# Substitutions in a minibinder against a ribonuclease P protein

The target was the ribonuclease P protein component from the Patescibacteria group, or possibly one domain of it: MLAKKYRLTRQNDFDKVFKNGRSFFNKEVGVKYANNDLDYSRFGFVVSNKISKKATERNKIKRRLREVIRLDFPKIKKGVDTVVVARTGIGELGYKEIEERVITCLKRLRLLN

The starting design was an 87-residue minibinder: MRIVRVVSEFDVGGRRERRVRPTIREAARDAVAFARSVDRLPEDVEASVVMTIHYDDGTYEQYHPTKRKSEPGSFADHIARNLPSDQ

The site centered on an exposed target strand, G21 to F25. The binder's fourth strand lay alongside it, with binder Y60 and Q62 making backbone hydrogen bonds to target F25 and S23. Target K19 and N20 lay at one end of this pairing, and N26 and R108 near the other.

All structures and outcomes here were computed, with no assay behind them. Each mutant was built on and compared with the parent, meaning the best design so far.

## M1Y

Binder M1, in the N-terminal loop, rested against target R108. The predicted effect of M1Y on binding was neutral, and the parent stayed. The tyrosine only grazed R108, and binder Y55 lost its hydrogen bond to that arginine, suggesting that these contacts contributed little.

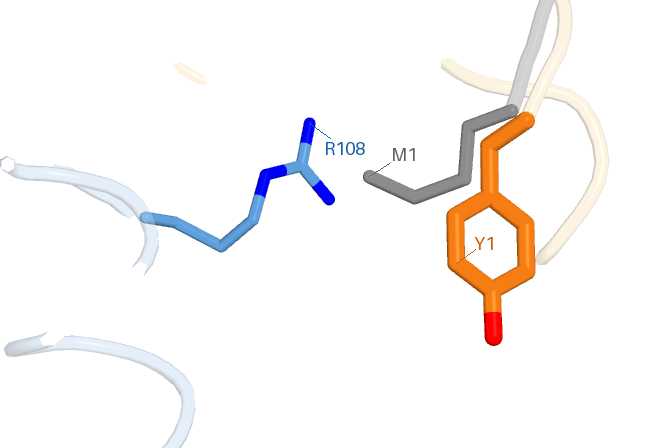
M1Y beside target R108, with the old side chain gray, the new one orange and the target blue. Dashes in these pictures mark polar contacts in a single prediction; some don't hold up in repeat predictions, and the text doesn't count them.

## R81E

Binder R81, on helix 2, had no stable contact with the target. In the R81E mutant, the modelled interaction was preserved, and the parent was retained. Glutamate made no stable contact either, which probably explains why reversing the charge mattered so little.

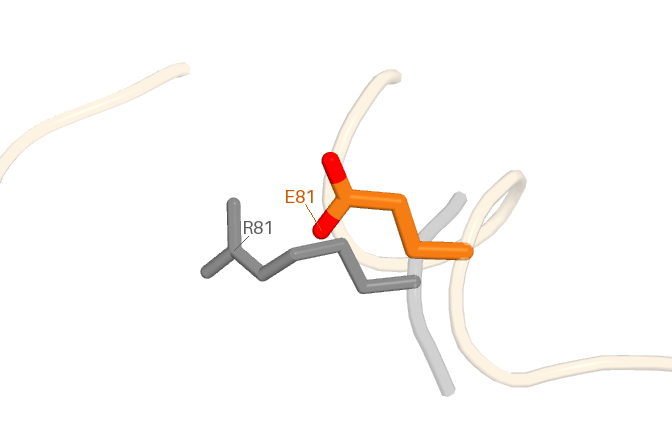
R81E, with no target residue near enough to draw.

## N82F

Binder N82, also on helix 2, did not engage the target. The N82F mutant gained predicted affinity and became the parent. The ring lay against target N20, G21 and R22, and its backbone hydrogen-bonded to R22. Binder H64 also gained a backbone bond with target G21. Glycine has no side chain to obstruct a flat ring, so F82 may have covered and steadied the strand pairing there.

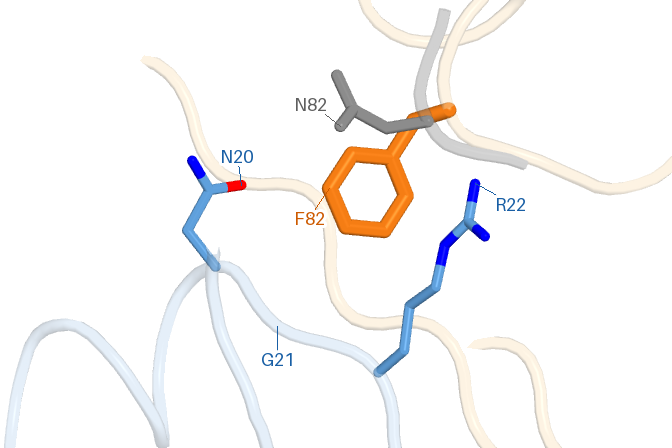
N82F with target N20, G21 and R22.

## T59M

Binder T59, on strand 4, sat against target F24 and N26. Once T59M was made, the binder was predicted to grip far more loosely than the parent, so threonine stayed.

Methionine kept those neighbors and reached target T104, while binder Y55, D57 and Y60 gained contacts with target F24, R108 and R87, respectively. These additions do not explain the loss. Possibly the β-branched threonine supported the strand better.

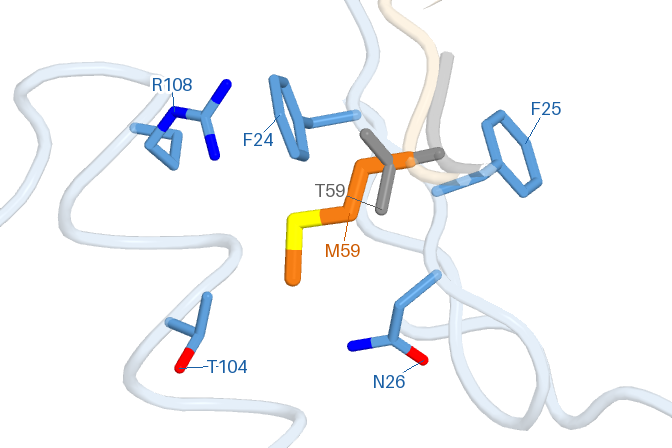
T59M with target F24, F25, N26, T104 and R108.

## Y55E

In this parent, Y55 on strand 3 only brushed target R108. Carrying Y55E, the binder was essentially unchanged in computed binding, and the substitution was not kept. E55 formed a salt bridge with R108, and binder E61 and Y63 gained polar contacts with target R22. However, binder M1 left R108 and F82 lost its backbone bond to R22, so gains and losses may have cancelled.

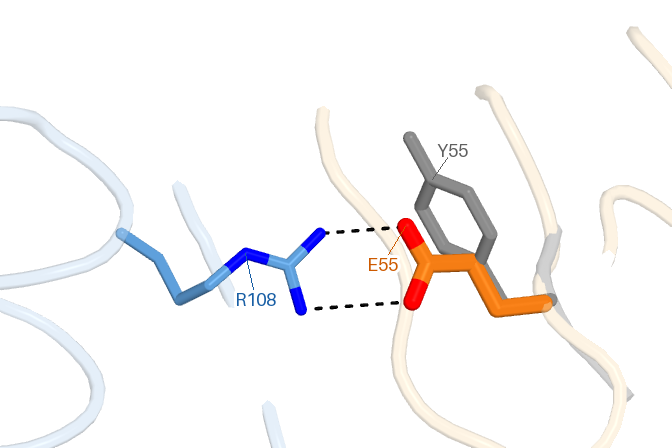
Y55E with target R108.

## E46K, Y63E, H64Y and P65A

Binder loop residue E46 grazed target K19. On strand 4, Y63 lay against target R22 and P65 skimmed N20. H64 leaned on target K19, hydrogen-bonded to the F18 backbone and paired through its own backbone with N20 and G21. With all four substitutions, the target was predicted to be held far more weakly, and none was kept.

E63 gained a salt bridge with R22, but K46 had no stable contact, Y64 lost the F18 and N20 bonds, and binder H78 lost its bond to N20. A65 remained marginal. New N20 contacts from binder T66 and R68 apparently did not compensate, though no single substitution can be blamed.

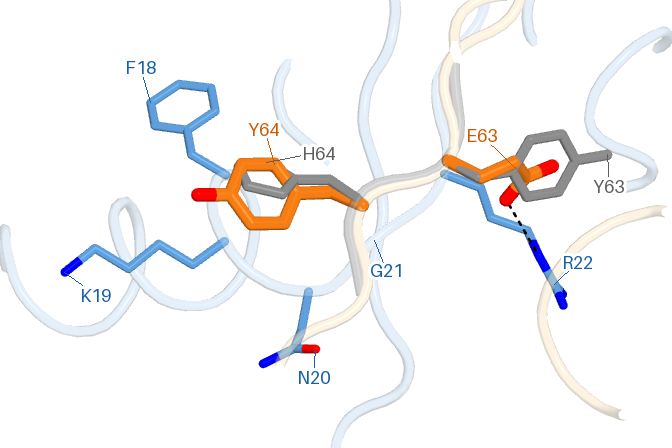
H64Y and Y63E with target F18 through R22.

## Y63F, H64V, R81K and F82N

Binder Y63 contacted target R22, which R81 only grazed, while H64 spanned F18 to G21 and F82 covered N20 to R22. The combined effect on predicted binding was detrimental, and the parent stood.

F63 still met R22, but V64 kept only the G21 backbone bond, and K81 and N82 had no lasting contacts. Binder T66 and H78 also lost bonds to N20. Undoing N82F plausibly contributed, although this mutant did not isolate it.

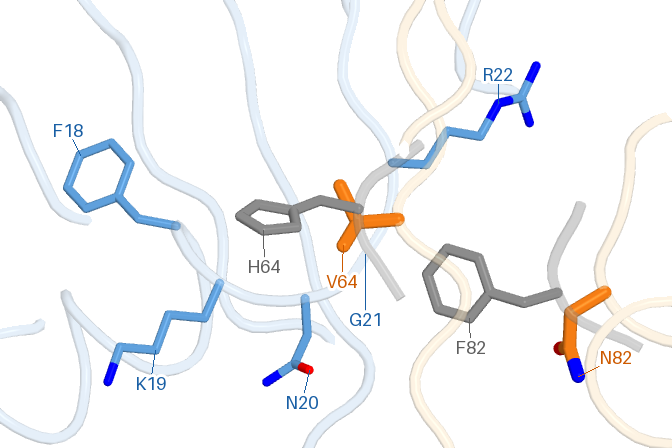
H64V and F82N with target F18 through R22.

## F82Y

Binder F82 covered target N20, G21 and R22, and tyrosine added just a hydroxyl to its ring. In the F82Y mutant, the modelled interaction was greatly weakened, so phenylalanine stayed. Y82 retained only a glancing contact with N20, and binder H78 lost its N20 bond, although other polar contacts appeared. The hydroxyl may have been too bulky or too polar for the ring's seat.

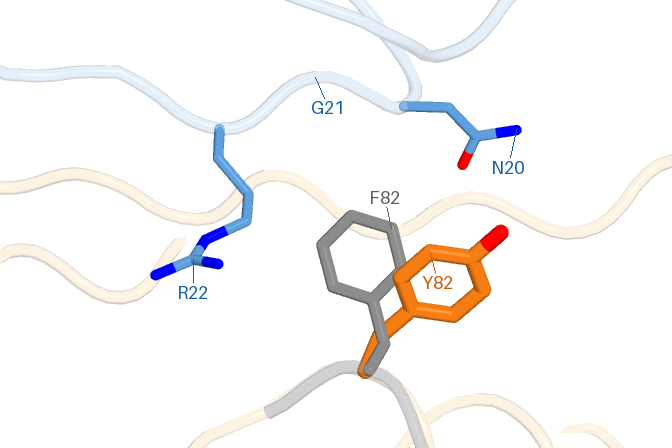
F82Y with target N20, G21 and R22.

## E46N, Y55H, Y60H and H64F

Binder E46 and Y55 lightly touched target K19 and R108, respectively. Y60 paired with and rested on target F25, and H64 spanned F18 to G21. This mutant lost a great deal of predicted affinity and was discarded.

N46 made no stable contact, H55 stayed peripheral and H60 kept the F25 contacts. F64 spread across F18 to R22 but lost the F18 and N20 hydrogen bonds, while binder F82 came off N20. The larger ring at 64 may have crowded this region, but the other substitutions could also be responsible.

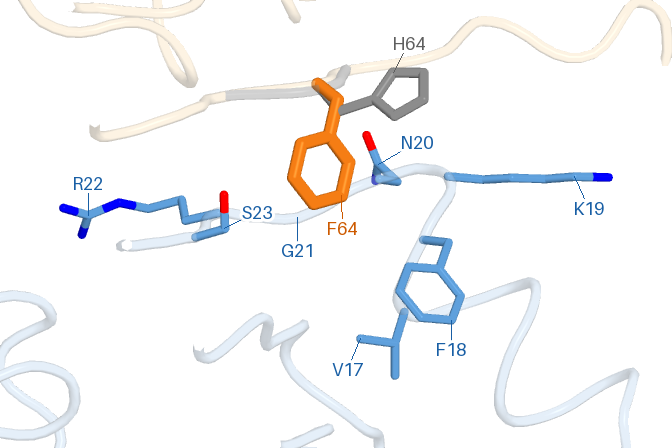
H64F with target V17 through S23.

## T66S

Binder T66, on strand 4, hydrogen-bonded to the backbone of target K19 and, through its own backbone, to N20. With T66S made, the expected grip was about as tight as that of the parent, which was retained. Serine kept both bonds, so threonine's methyl group appeared dispensable.

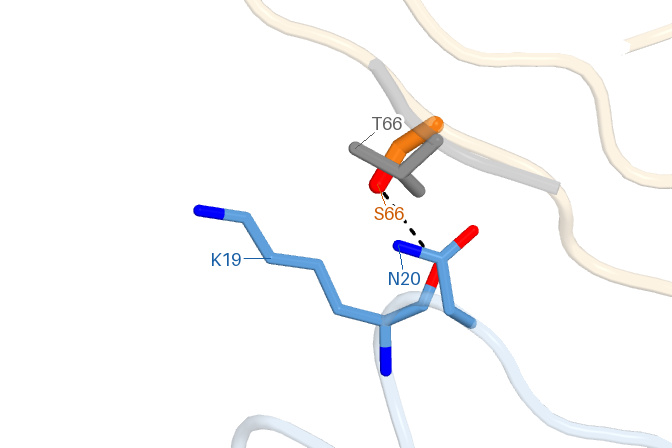
T66S with target K19 and N20.

## Q62P

Binder Q62 paired backbone to backbone with target S23 in the middle of strand 4. Carrying Q62P, the binder was severely impaired in predicted binding, and the mutant was dropped. It could not be placed reliably on the target. Proline lacks an amide hydrogen and fits poorly within a strand, so it probably broke the central pairing.

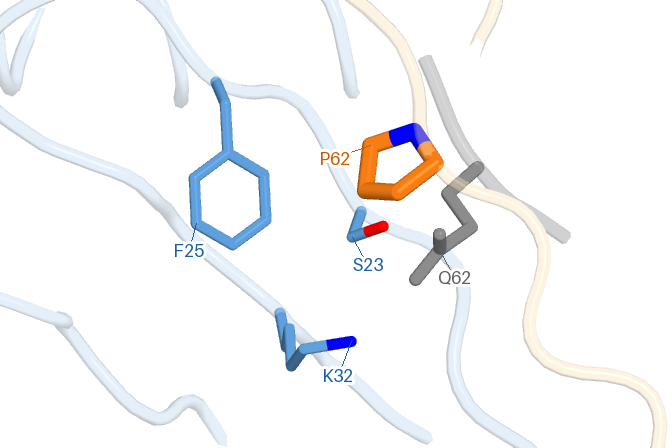
Q62P with target S23, F25 and K32.

## F82W

The parent's F82 lay over target G21 and the flanking N20 and R22. With F82W, the target was predicted to be held far more weakly, and phenylalanine remained. Tryptophan kept the N20 and R22 contacts but left G21, and binder H64 lost its backbone bond to that glycine. As with tyrosine, a larger side chain seemed unable to sit properly over G21.

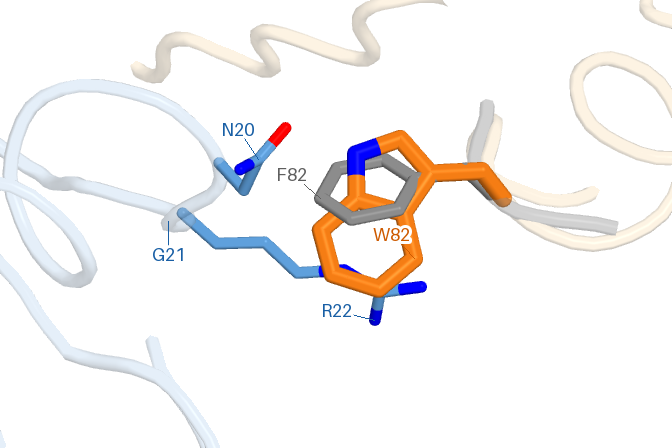
F82W with target N20, G21 and R22.

## Y60F, Y63H, H64S and T66M

Along binder strand 4, Y60 met target F25, Y63 met R22, H64 spanned F18 to G21, and T66 bonded to K19 and N20. The joint effect on computed binding was favorable, and this mutant became the parent.

F60 kept the F25 contacts, H63 added a hydrogen bond to R22, and S64 retained backbone bonds to N20 and G21. M66 exchanged threonine's hydrogen bonds for packing against N20, which binder H78 and F82 no longer engaged. The extra R22 bond or reduced bulk at 64 may have helped, but the credit belongs to the set.

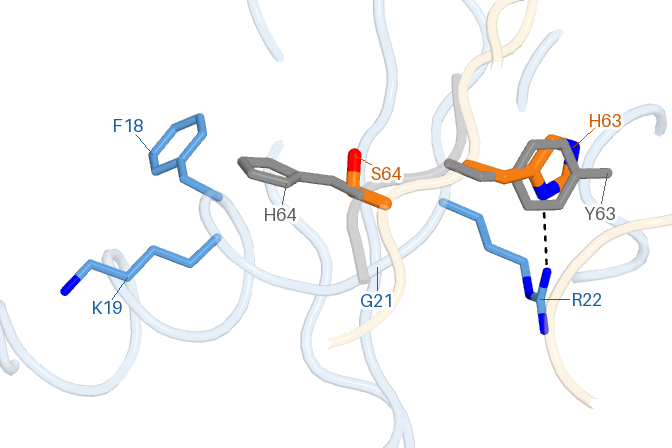
H64S and Y63H with target F18, K19, G21 and R22.

## P65L

Binder P65, on strand 4, made only slight contact with target N20. In the P65L mutant, the predicted interaction was strengthened, and leucine was carried forward. L65 merely brushed K19 and N20, and binder M66 lost its packing against N20, so the contacts do not explain the gain. Removing proline may have let the strand adopt a better shape.

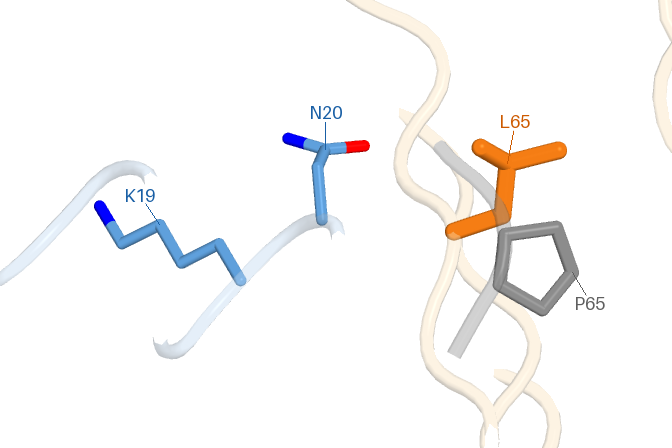
P65L with target K19 and N20.

## F60Y

Binder F60 paired with the backbone of target F25 and nestled against F25 and R87. The F60Y mutant kept its predicted affinity without replacing the parent. Tyrosine preserved the F25 contacts but not the R87 packing. Either ring seemed adequate, suggesting that Y60F was not the main source of the earlier gain.

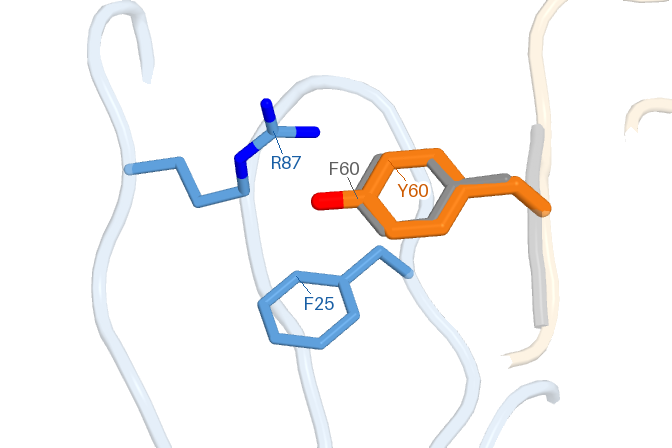
F60Y with target F25 and R87.

## A80R

Binder A80, on helix 2, had no persistent target contact. After A80R, the modelled grip was about as tight as the parent's, and alanine stayed. Arginine found no partner either, consistent with a position outside the interface.

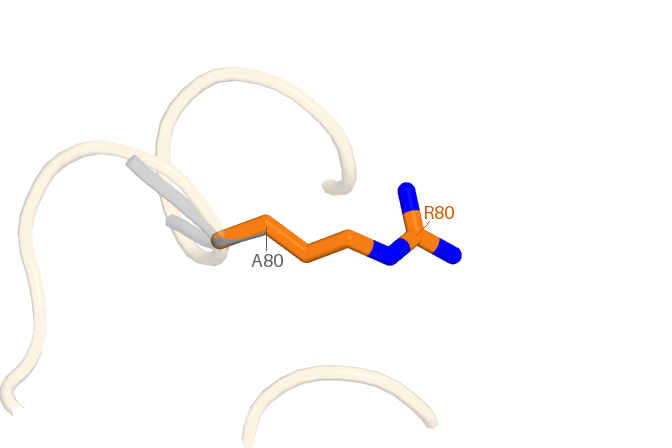
A80R, with no target residue close enough to show.

## H54E

Binder H54, on strand 3, did not engage the target. Carrying H54E, the binder was about level with the parent in predicted binding, and the substitution was left out. Glutamate also made no stable contact, so its charge probably had little to act on.

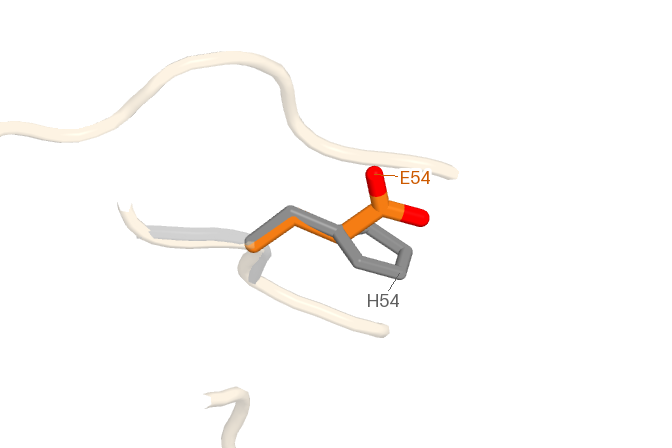
H54E, with no target residue within drawing range.

## The best design and what the predictions favor

The best design was the P65L mutant, which also carried Y60F, Y63H, H64S, T66M and N82F. It was predicted to bind far better than the start, and its interface was modelled with confidence.

Its sequence was: MRIVRVVSEFDVGGRRERRVRPTIREAARDAVAFARSVDRLPEDVEASVVMTIHYDDGTFEQHSLMKRKSEPGSFADHIARFLPSDQ

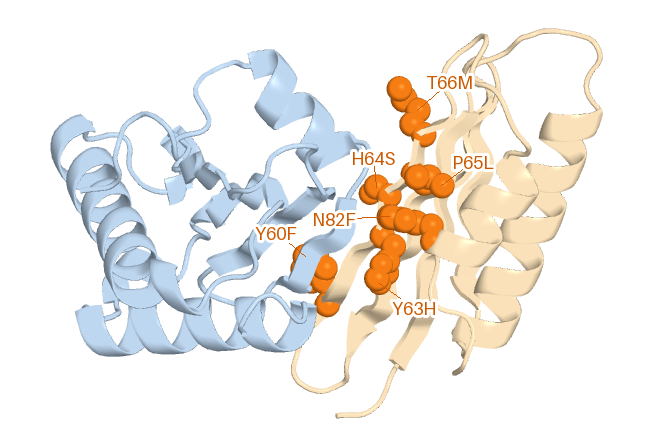
The final complex, with the target pale blue, the binder pale orange and the side chains changed from the start as orange spheres.

The predictions favor a binder strand that pairs with the target's exposed edge, with binder positions 60, 62 and 64 bonding to the backbones of target F25, S23 and G21. Proline is best avoided at 62, and leucine is preferred to it at 65. Threonine is favored over methionine at 59, beside target F24 and N26, while phenylalanine or tyrosine suits 60.

Histidine at 63, bonding to target R22, a small serine at 64 and methionine at 66 are supported only as a group. Tyrosine, valine and phenylalanine at 64 appeared only in poorer mutants, always alongside other changes.

The clearest side-chain preference is for phenylalanine at binder 82, lying over target G21 and R22, where tyrosine and tryptophan should be avoided. Changing binder 1 or 55 near target R108, or altering charge at 54, 80 or 81, offered no predicted benefit. In these models, the target chiefly wants an unbroken strand pairing with a closely fitting phenyl ring over its glycine.